# Shaping a minibinder against anti-lipopolysaccharide factor

A tryptophan on a strand of anti-lipopolysaccharide factor, from the horseshoe crab Limulus polyphemus, offers a broad ring for a binder to pack against. Around it lie hydrophobic and positively charged side chains, faced here by a helical minibinder of 93 residues. Every structure and effect on binding below is computed, not measured.

Target sequence: DGIWTQLIFTLVKNLATLWQSGDFQFLDHECHYRIKPTFRRLKWKYKGKFWCPSWTSITGRATKSSRSGAVEHSVRNFVGQAKSSGLITQRQAEQFISQYN

Starting binder: HMEKEERERSARRRIRAFFKSQAPKVKRLKELMAEYKRYKEMGEDDPEIRKKAEAIEDELYELYEQMMDAANGDQDVGRALDRFFINVFKLLQ

In silico complex, binder last:
Amino acid sequence: DGIWTQLIFTLVKNLATLWQSGDFQFLDHECHYRIKPTFRRLKWKYKGKFWCPSWTSITGRATKSSRSGAVEHSVRNFVGQAKSSGLITQRQAEQFISQYN
Amino acid sequence: HMEKEERERSARRRIRAFFKSQAPKVKRLKELMAEYKRYKEMGEDDPEIRKKAEAIEDELYELYEQMMDAANGDQDVGRALDRFFINVFKLLQ
Repeated sequence: DGIWTQLIFTLVKNLATLWQSGDFQFLDHECHYRIKPTFRRLKWKYKGKFWCPSWTSITGRATKSSRSGAVEHSVRNFVGQAKSSGLITQRQAEQFISQYN
Repeated sequence: HMEKEERERSARRRIRAFFKSQAPKVKRLKELMAEYKRYKEMGEDDPEIRKKAEAIEDELYELYEQMMDAANGDQDVGRALDRFFINVFKLLQ
């Protein structure tokens, strides 16, 4: 298990207690998430979004068959981009993980 | 304590009350379902018919959002609403 996978699941764990949308303080930045269904050819899917507009233009997005899948993968998409761009350092990831478990 | 049992009873009451409160929207939804089925019978190969069917899909989505907004963050009601609409789409297949 990499530190980045642990970060993703720590974030998901904290977001899973909220319903369709909410605000969350992540690394001292205000972030938002939103999960809503969408209808693609009468197929029911959930569209997830995680974004932190005061901090970064990176936006995590996913469309999945379940709400929990949409949350997980939108967060995974965000963290992957943040890691690749250097927005989040390994130390910051470790600090967040230890603060929340 | 029987906290789980009471929580489930409360949820069932709130779900029932919610759908009762949404009766006009449920009526409109049933009308849209009937109209959608008519367009499917006419043949979705026709681009004009497909366009009309898609407009109904959009209105079904708008009804869902209005009803979910009326649920006011109640997760038990919200899950019940999801299940209700999933079945609607199943019936339209």

That tryptophan is target Trp44, and the binder's second and third helices both rest on it. Each design makes substitutions in the incumbent, the best binder so far, and is compared with it.

1. Problem: Are Ile86 to Trp and Gln93 to Ile tolerated without loss of affinity? Solution: No, predicted affinity falls sharply. Ile86 rests on target Trp44, and the terminal Gln93 hydrogen-bonds to the backbone of target Leu42. Crowding or a lost bond could be responsible, but no reliable complex emerges.

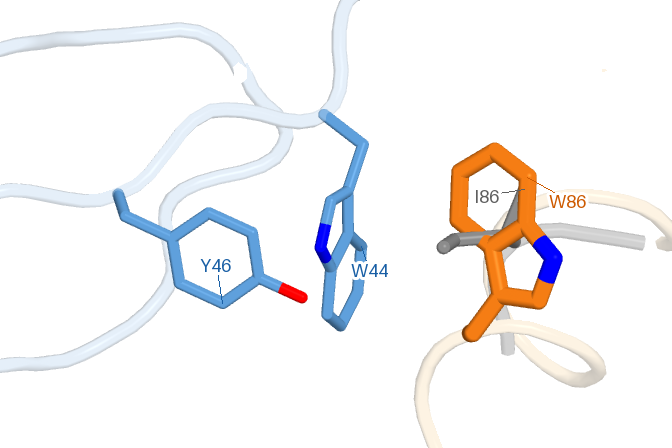
Ile86 to Trp, with the old side chain gray, the new one orange, and target Trp44 and Tyr46 blue. Each close-up shows one of several predicted models, with close polar atoms joined by dashes; the text follows the consensus of the predictions, so the two can differ.

2. Problem: Do Lys20 to Arg and Ile86 to Leu make a better, worse or equivalent binder? Solution: Worse, by prediction. Lys20, in helix 1, has no stable target partner, while Ile86 touches target Trp44. The variant cannot be placed with confidence, leaving the cause open.

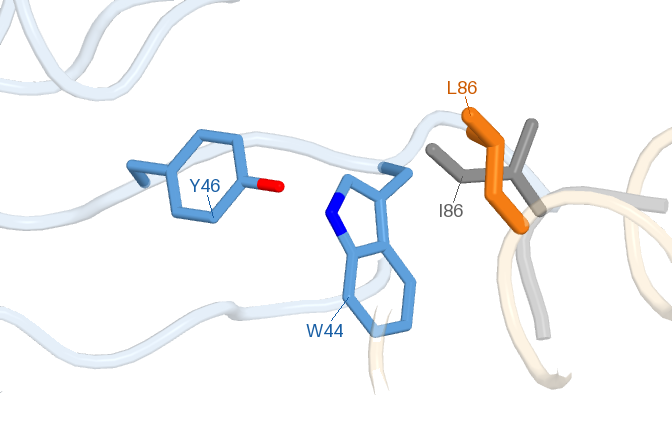
Ile86 to Leu beside target Trp44 and Tyr46.

3. Problem: Do Leu60 to Phe and Phe89 to Ile push affinity up or down? Solution: Up, in the model, and both are carried forward. In helix 2, Leu60 only grazes target Phe39, whereas Phe60 packs against it, plausibly a better fit between rings. Ile89 keeps target Phe39 and Leu42 but releases Trp44. Binder Glu57 and Asp58 also gain salt bridges to target Arg40. Neither substitution can claim sole credit.

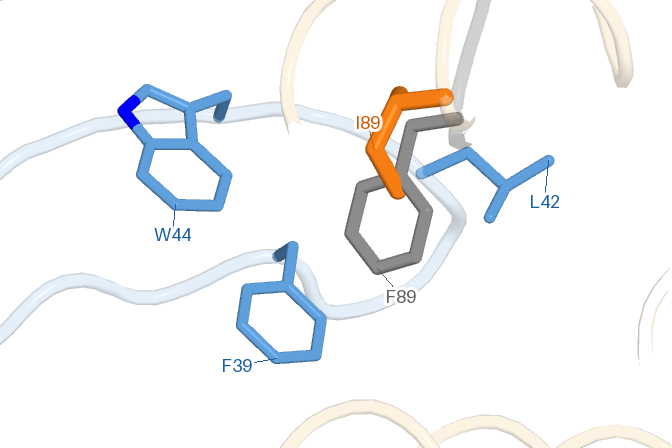
Phe89 to Ile among target Phe39, Leu42 and Trp44.

4. Problem: Can the binder take Asp82 to Lys and Gln93 to Met without losing affinity? Solution: No, the predicted loss is large, with no dependable binding arrangement. Asp82, in helix 3, hydrogen-bonds to target Tyr46 and pairs with target Arg67. Lysine may repel that arginine, though losing Gln93's hydrogen bond could also matter.

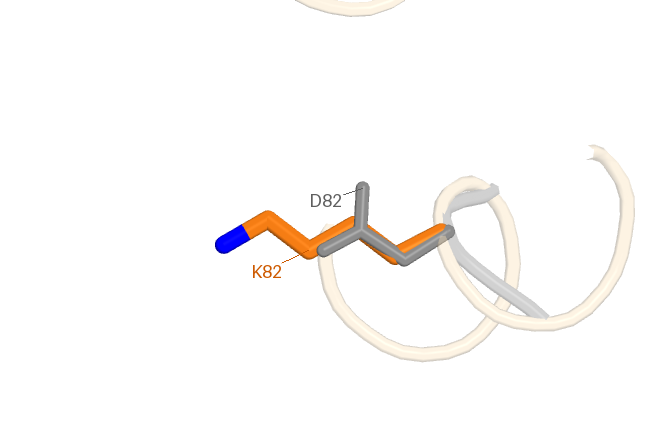
Asp82 to Lys, with the old binder laid onto the new pose and no target residue near enough to draw.

5. Problem: How do Asp58 to Glu and Gln93 to Trp rate: better, worse or equivalent? Solution: A worse predicted binder. Glu58 keeps the charge but loses the salt bridge to target Arg40, as does neighboring Glu57. Trp93 touches target Leu42 and Lys43 without glutamine's backbone hydrogen bond. The added packing apparently fails to repay these polar losses.

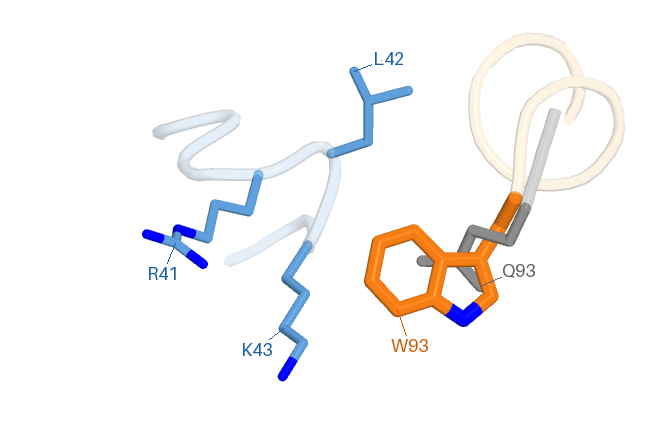
Gln93 to Trp near target Arg41, Leu42 and Lys43.

6. Problem: Which way do Glu3 to Ser and Ile86 to Leu move affinity? Solution: Down, as computed. Position 3 makes no lasting contact either way. Leu86 still meets target Trp44, but binder Tyr64 and Asp82 lose that ring, and Tyr64 loses its bond to target Arg67. The different branching may unsettle nearby packing.

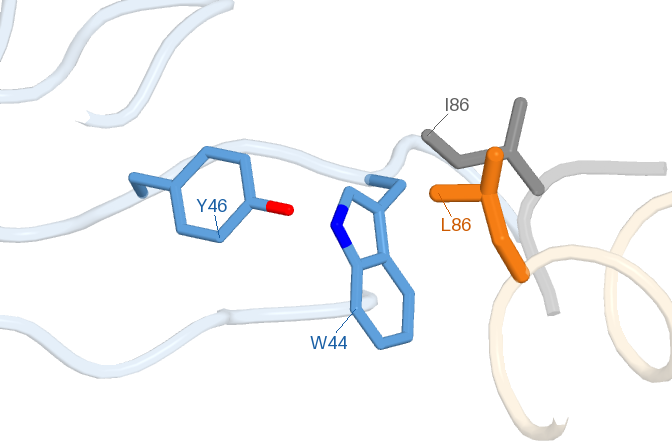
Ile86 to Leu with target Trp44 and Tyr46.

7. Problem: Is affinity preserved with Gln75 to Trp and Gln93 to Tyr? Solution: No, it is predicted to drop. In helix 3, Trp75 extends the contact with target Trp19 to Ala16 and Leu18. Tyr93 stays on target Leu42 but lacks the hydrogen bond, and target Arg40 trades salt bridges with binder Glu57 and Asp58 for Glu54. These changes may outweigh the wider contact.

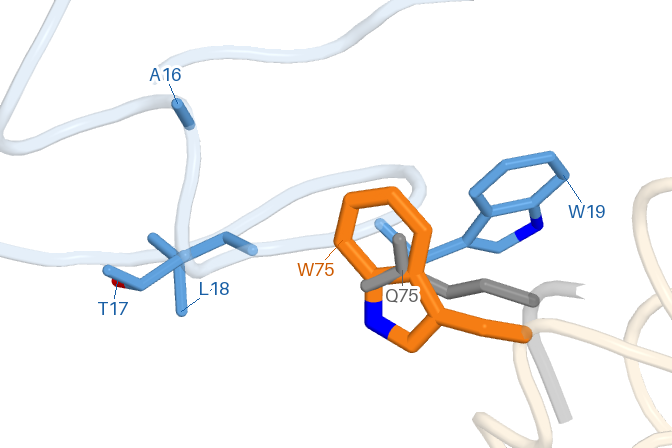
Gln75 to Trp beside target Ala16, Thr17, Leu18 and Trp19.

8. Problem: Is the binder better, worse or equivalent with Tyr36 to Phe and Arg50 to Tyr? Solution: Far worse, the model says. Tyr36 lies against target Leu42, and Arg50 sits near target Arg40 and Arg41. Removing a like charge should ease repulsion, yet no trustworthy complex results, and the old contacts do not explain why.

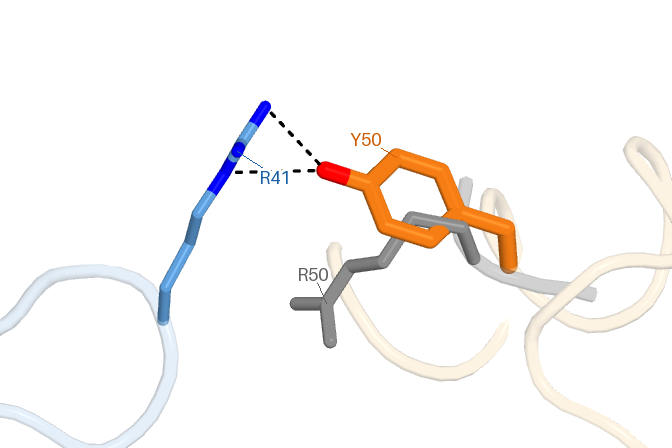
Arg50 to Tyr near target Arg41, with the old binder laid onto the new pose.

9. Problem: Does Phe85 to Ile raise or lower affinity? Solution: It raises predicted affinity, and this design becomes the incumbent. Both side chains reach target Trp44 from helix 3. The smaller one may let the binder settle differently, since its Met33 now meets target Phe39, its Lys40 meets target Leu42, and its Glu44 pairs with target Arg41.

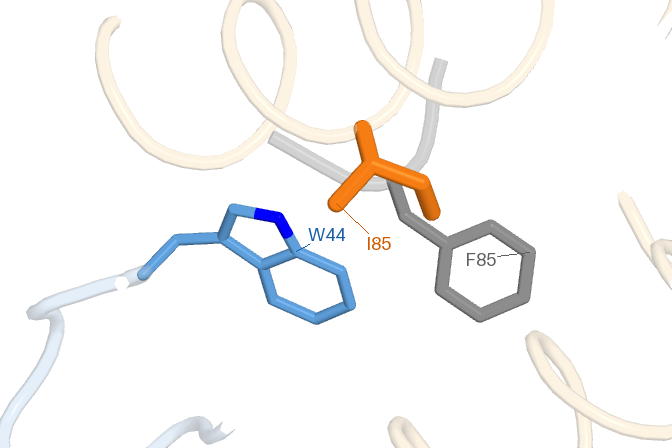
Phe85 to Ile against target Trp44.

10. Problem: Is Gln75 to Phe tolerated without loss of affinity? Solution: No, modelled affinity declines. Phenylalanine contacts target Trp19 as glutamine does, while binder Tyr61 shifts from target Trp44 toward Lys36 and Thr38. A polar side chain may suit this target loop better than a ring.

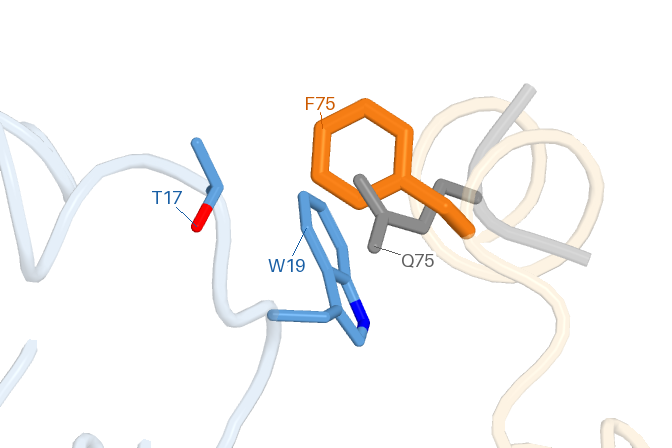
Gln75 to Phe near target Thr17 and Trp19.

11. Problem: Do Gly78 to Val and Asp82 to Met leave the binder better, worse or equivalent? Solution: Much worse by prediction, with no convincing placement. Methionine cannot reproduce aspartate's polar links to target Tyr46 and Arg67. Valine also adds bulk where glycine just brushes target Trp19, so either could contribute.

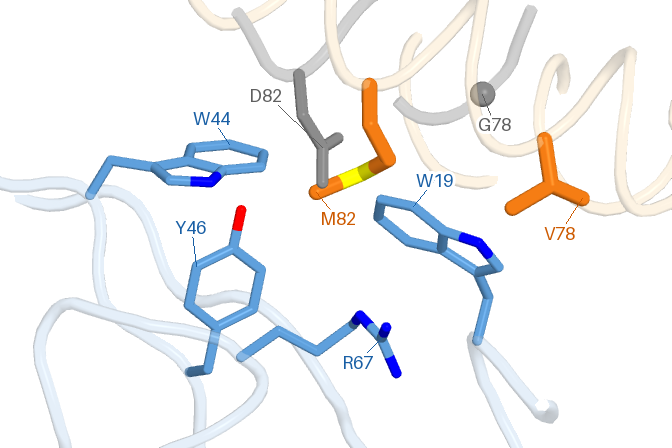
Asp82 to Met and Gly78 to Val with target Trp19, Trp44, Tyr46 and Arg67.

12. Problem: Does Asp58 to Gln push affinity up or down? Solution: Neither direction, the prediction suggests, so the incumbent stays. The neutral amide gives up the salt bridge to target Arg40, and binder Glu57 loses its own. Binder Glu54 picks one up, perhaps compensating.

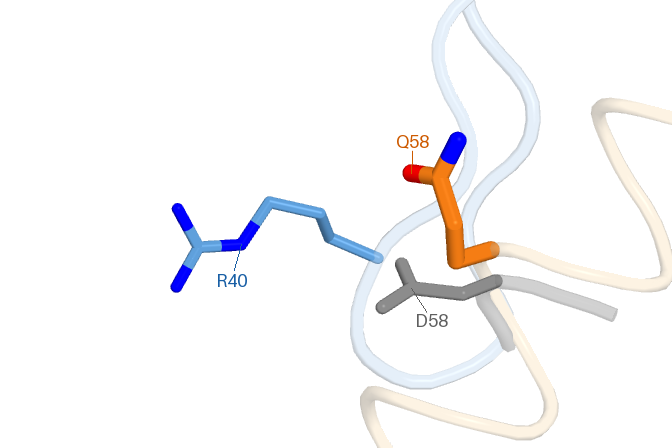
Asp58 to Gln near target Arg40.

13. Problem: Does affinity hold up with Tyr64 to Ala? Solution: No, computed affinity falls. From helix 2, tyrosine spans target Pro37 and Trp44 and hydrogen-bonds to target Arg67. Alanine retains only the Trp44 contact, suggesting that the ring's reach and its hydroxyl are useful.

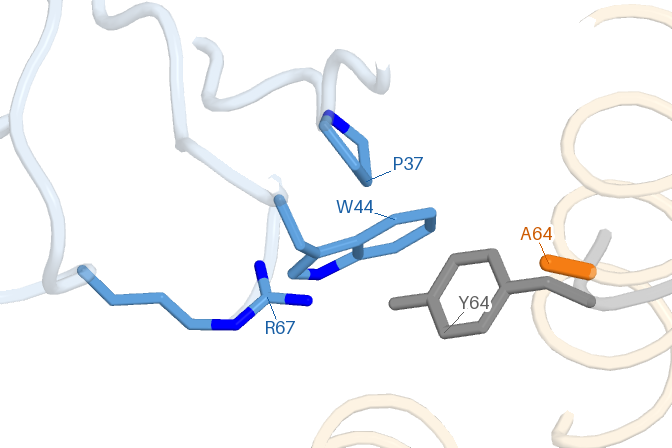
Tyr64 to Ala among target Pro37, Trp44 and Arg67.

14. Problem: Better, worse or equivalent with Tyr36 to Ile and Asp58 to Tyr? Solution: Equivalent in the model, and neither is kept. Ile36 preserves helix 1's hydrophobic contact with target Leu42. Tyr58 drops the salt bridge to target Arg40, which again looks dispensable.

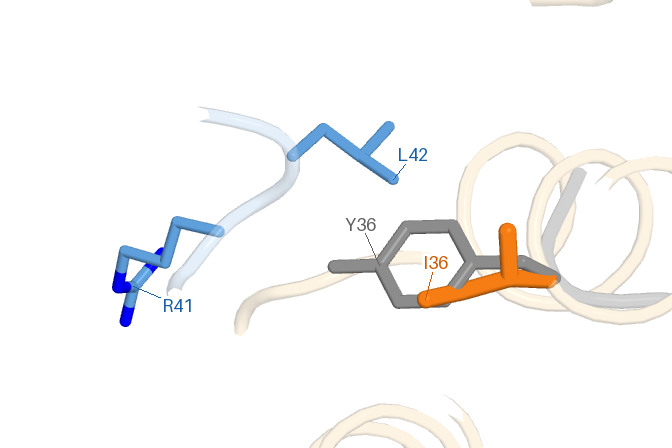
Tyr36 to Ile beside target Arg41 and Leu42.

15. Problem: Do Tyr61 to Val and Ile86 to Leu send affinity up or down? Solution: Up, by prediction, and both enter the incumbent. Tyr61 touches target Pro37 and Trp44 and bonds to the proline's backbone; Val61 packs against target Phe39 instead. Leu86 stays on target Trp44, and binder Glu65 reaches target Pro37. Leu86 appears in two earlier, poorer designs, so its effect may depend on its neighbors, but neither substitution is tested alone.

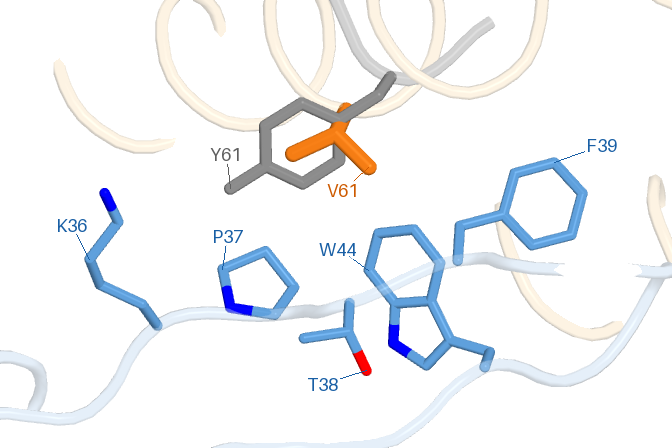
Tyr61 to Val with target Lys36, Pro37, Thr38, Phe39 and Trp44.

16. Problem: Are Val61 to Leu and Glu65 to Trp tolerated? Solution: Yes, with predicted affinity about unchanged, so the incumbent stands. Leu61 exchanges target Phe39 for Pro37 and Trp44, while Trp65 keeps target Pro37 and adds Gln20 and Lys36. Binder Met68 loses target Gln20, and the trades appear to cancel.

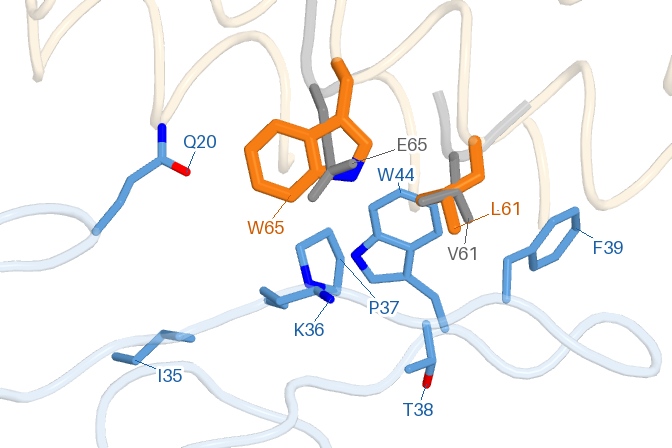
Glu65 to Trp and Val61 to Leu near target Gln20, Lys36, Pro37, Phe39 and Trp44.

17. Problem: Does Met68 to Phe give a better, worse or equivalent binder? Solution: Worse, as modelled. The ring keeps target Trp19 and Gln20 and adds Arg67, but binder Met33 leaves target Phe39 and binder Phe60 leaves target Trp44. Flexible methionine may let helix 2 sit more comfortably.

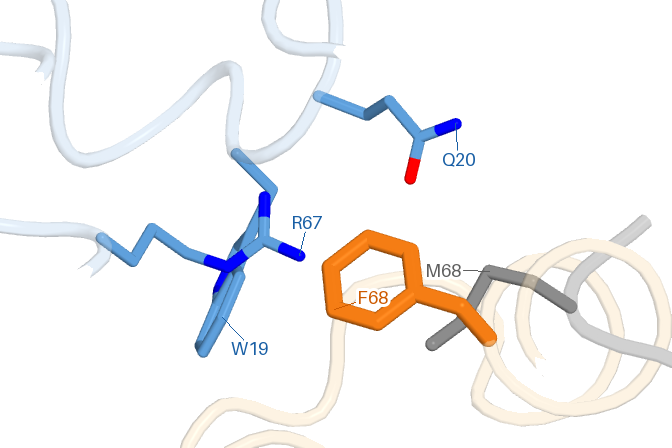
Met68 to Phe beside target Trp19, Gln20 and Arg67.

18. Problem: Does affinity rise or fall with Asp58 to Glu and Glu65 to Asp? Solution: It is predicted to fall. Glu58 loses target Arg40, and the shorter Asp65 scarcely reaches target Pro37. Other replacements at 58 are tolerated, so the lost packing may matter, though both designs containing Glu58 fare worse.

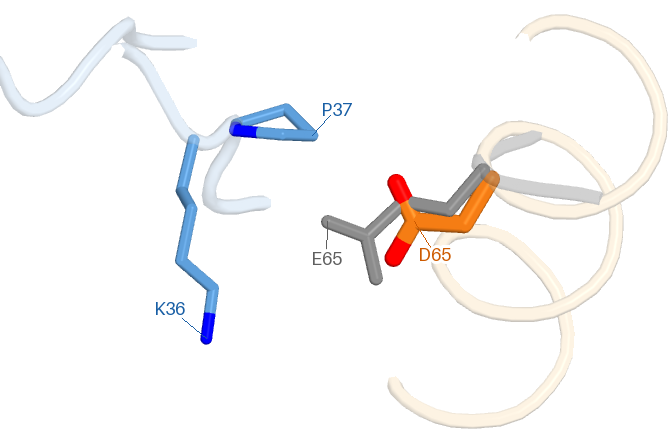
Glu65 to Asp near target Lys36 and Pro37.

19. Problem: Can Lys40 to Arg and Tyr64 to Gln be made without costing affinity? Solution: No, weaker binding is expected. Binder position 40 still touches target Leu42. Gln64 keeps target Trp44 but loses Pro37 and the Arg67 hydrogen bond, echoing alanine and making it the likelier cause.

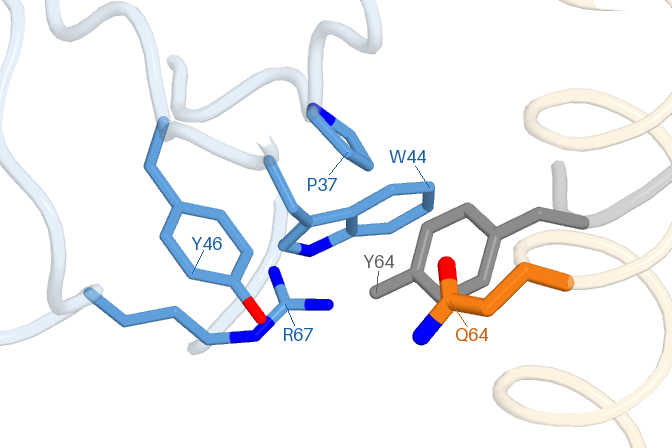
Tyr64 to Gln among target Pro37, Trp44, Tyr46 and Arg67.

The best overall is design 15, which carries Leu60 to Phe, Tyr61 to Val, Phe85 to Ile, Ile86 to Leu and Phe89 to Ile. Its predicted binding is far better than the starting binder's, and its interface is modelled with moderate confidence.

Final binder: HMEKEERERSARRRIRAFFKSQAPKVKRLKELMAEYKRYKEMGEDDPEIRKKAEAIEDEFVELYEQMMDAANGDQDVGRALDRFILNVIKLLQ

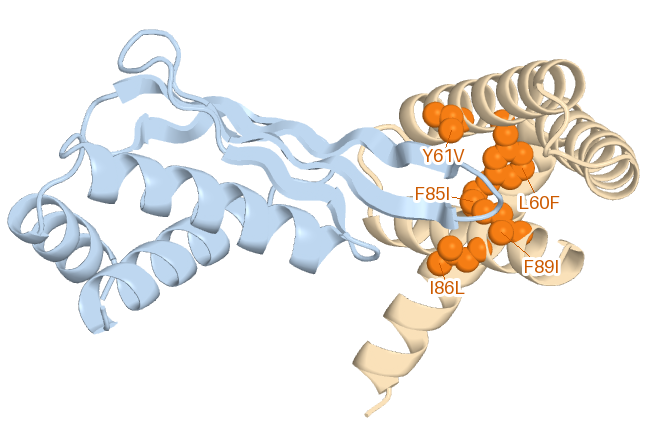
The final complex, with the target pale blue, the binder pale orange, and side chains that differ from the start as orange spheres.

For this target, the predictions favor a hydrophobic center built largely from aliphatic side chains. Binder Ile85, Leu86 and Ile89 cover target Trp44, while Val61 and the aromatic Phe60 meet target Phe39. Binder Tyr36, Ile89 and Leu92 pack around target Leu42.

Around that center, they favor tyrosine at binder position 64 and aspartate at 82 to engage target Arg67, with the aspartate also bonding to target Tyr46. Acidic residues suit target Arg40 and Arg41, and flexible Met68 and Gln75 suit target Trp19. The predictions argue against shrinking Tyr64 or placing rings at 68 and 75. Less certainly, since these substitutions come only in pairs, they also discourage replacing Asp82 or Gln93 and putting tryptophan at 86.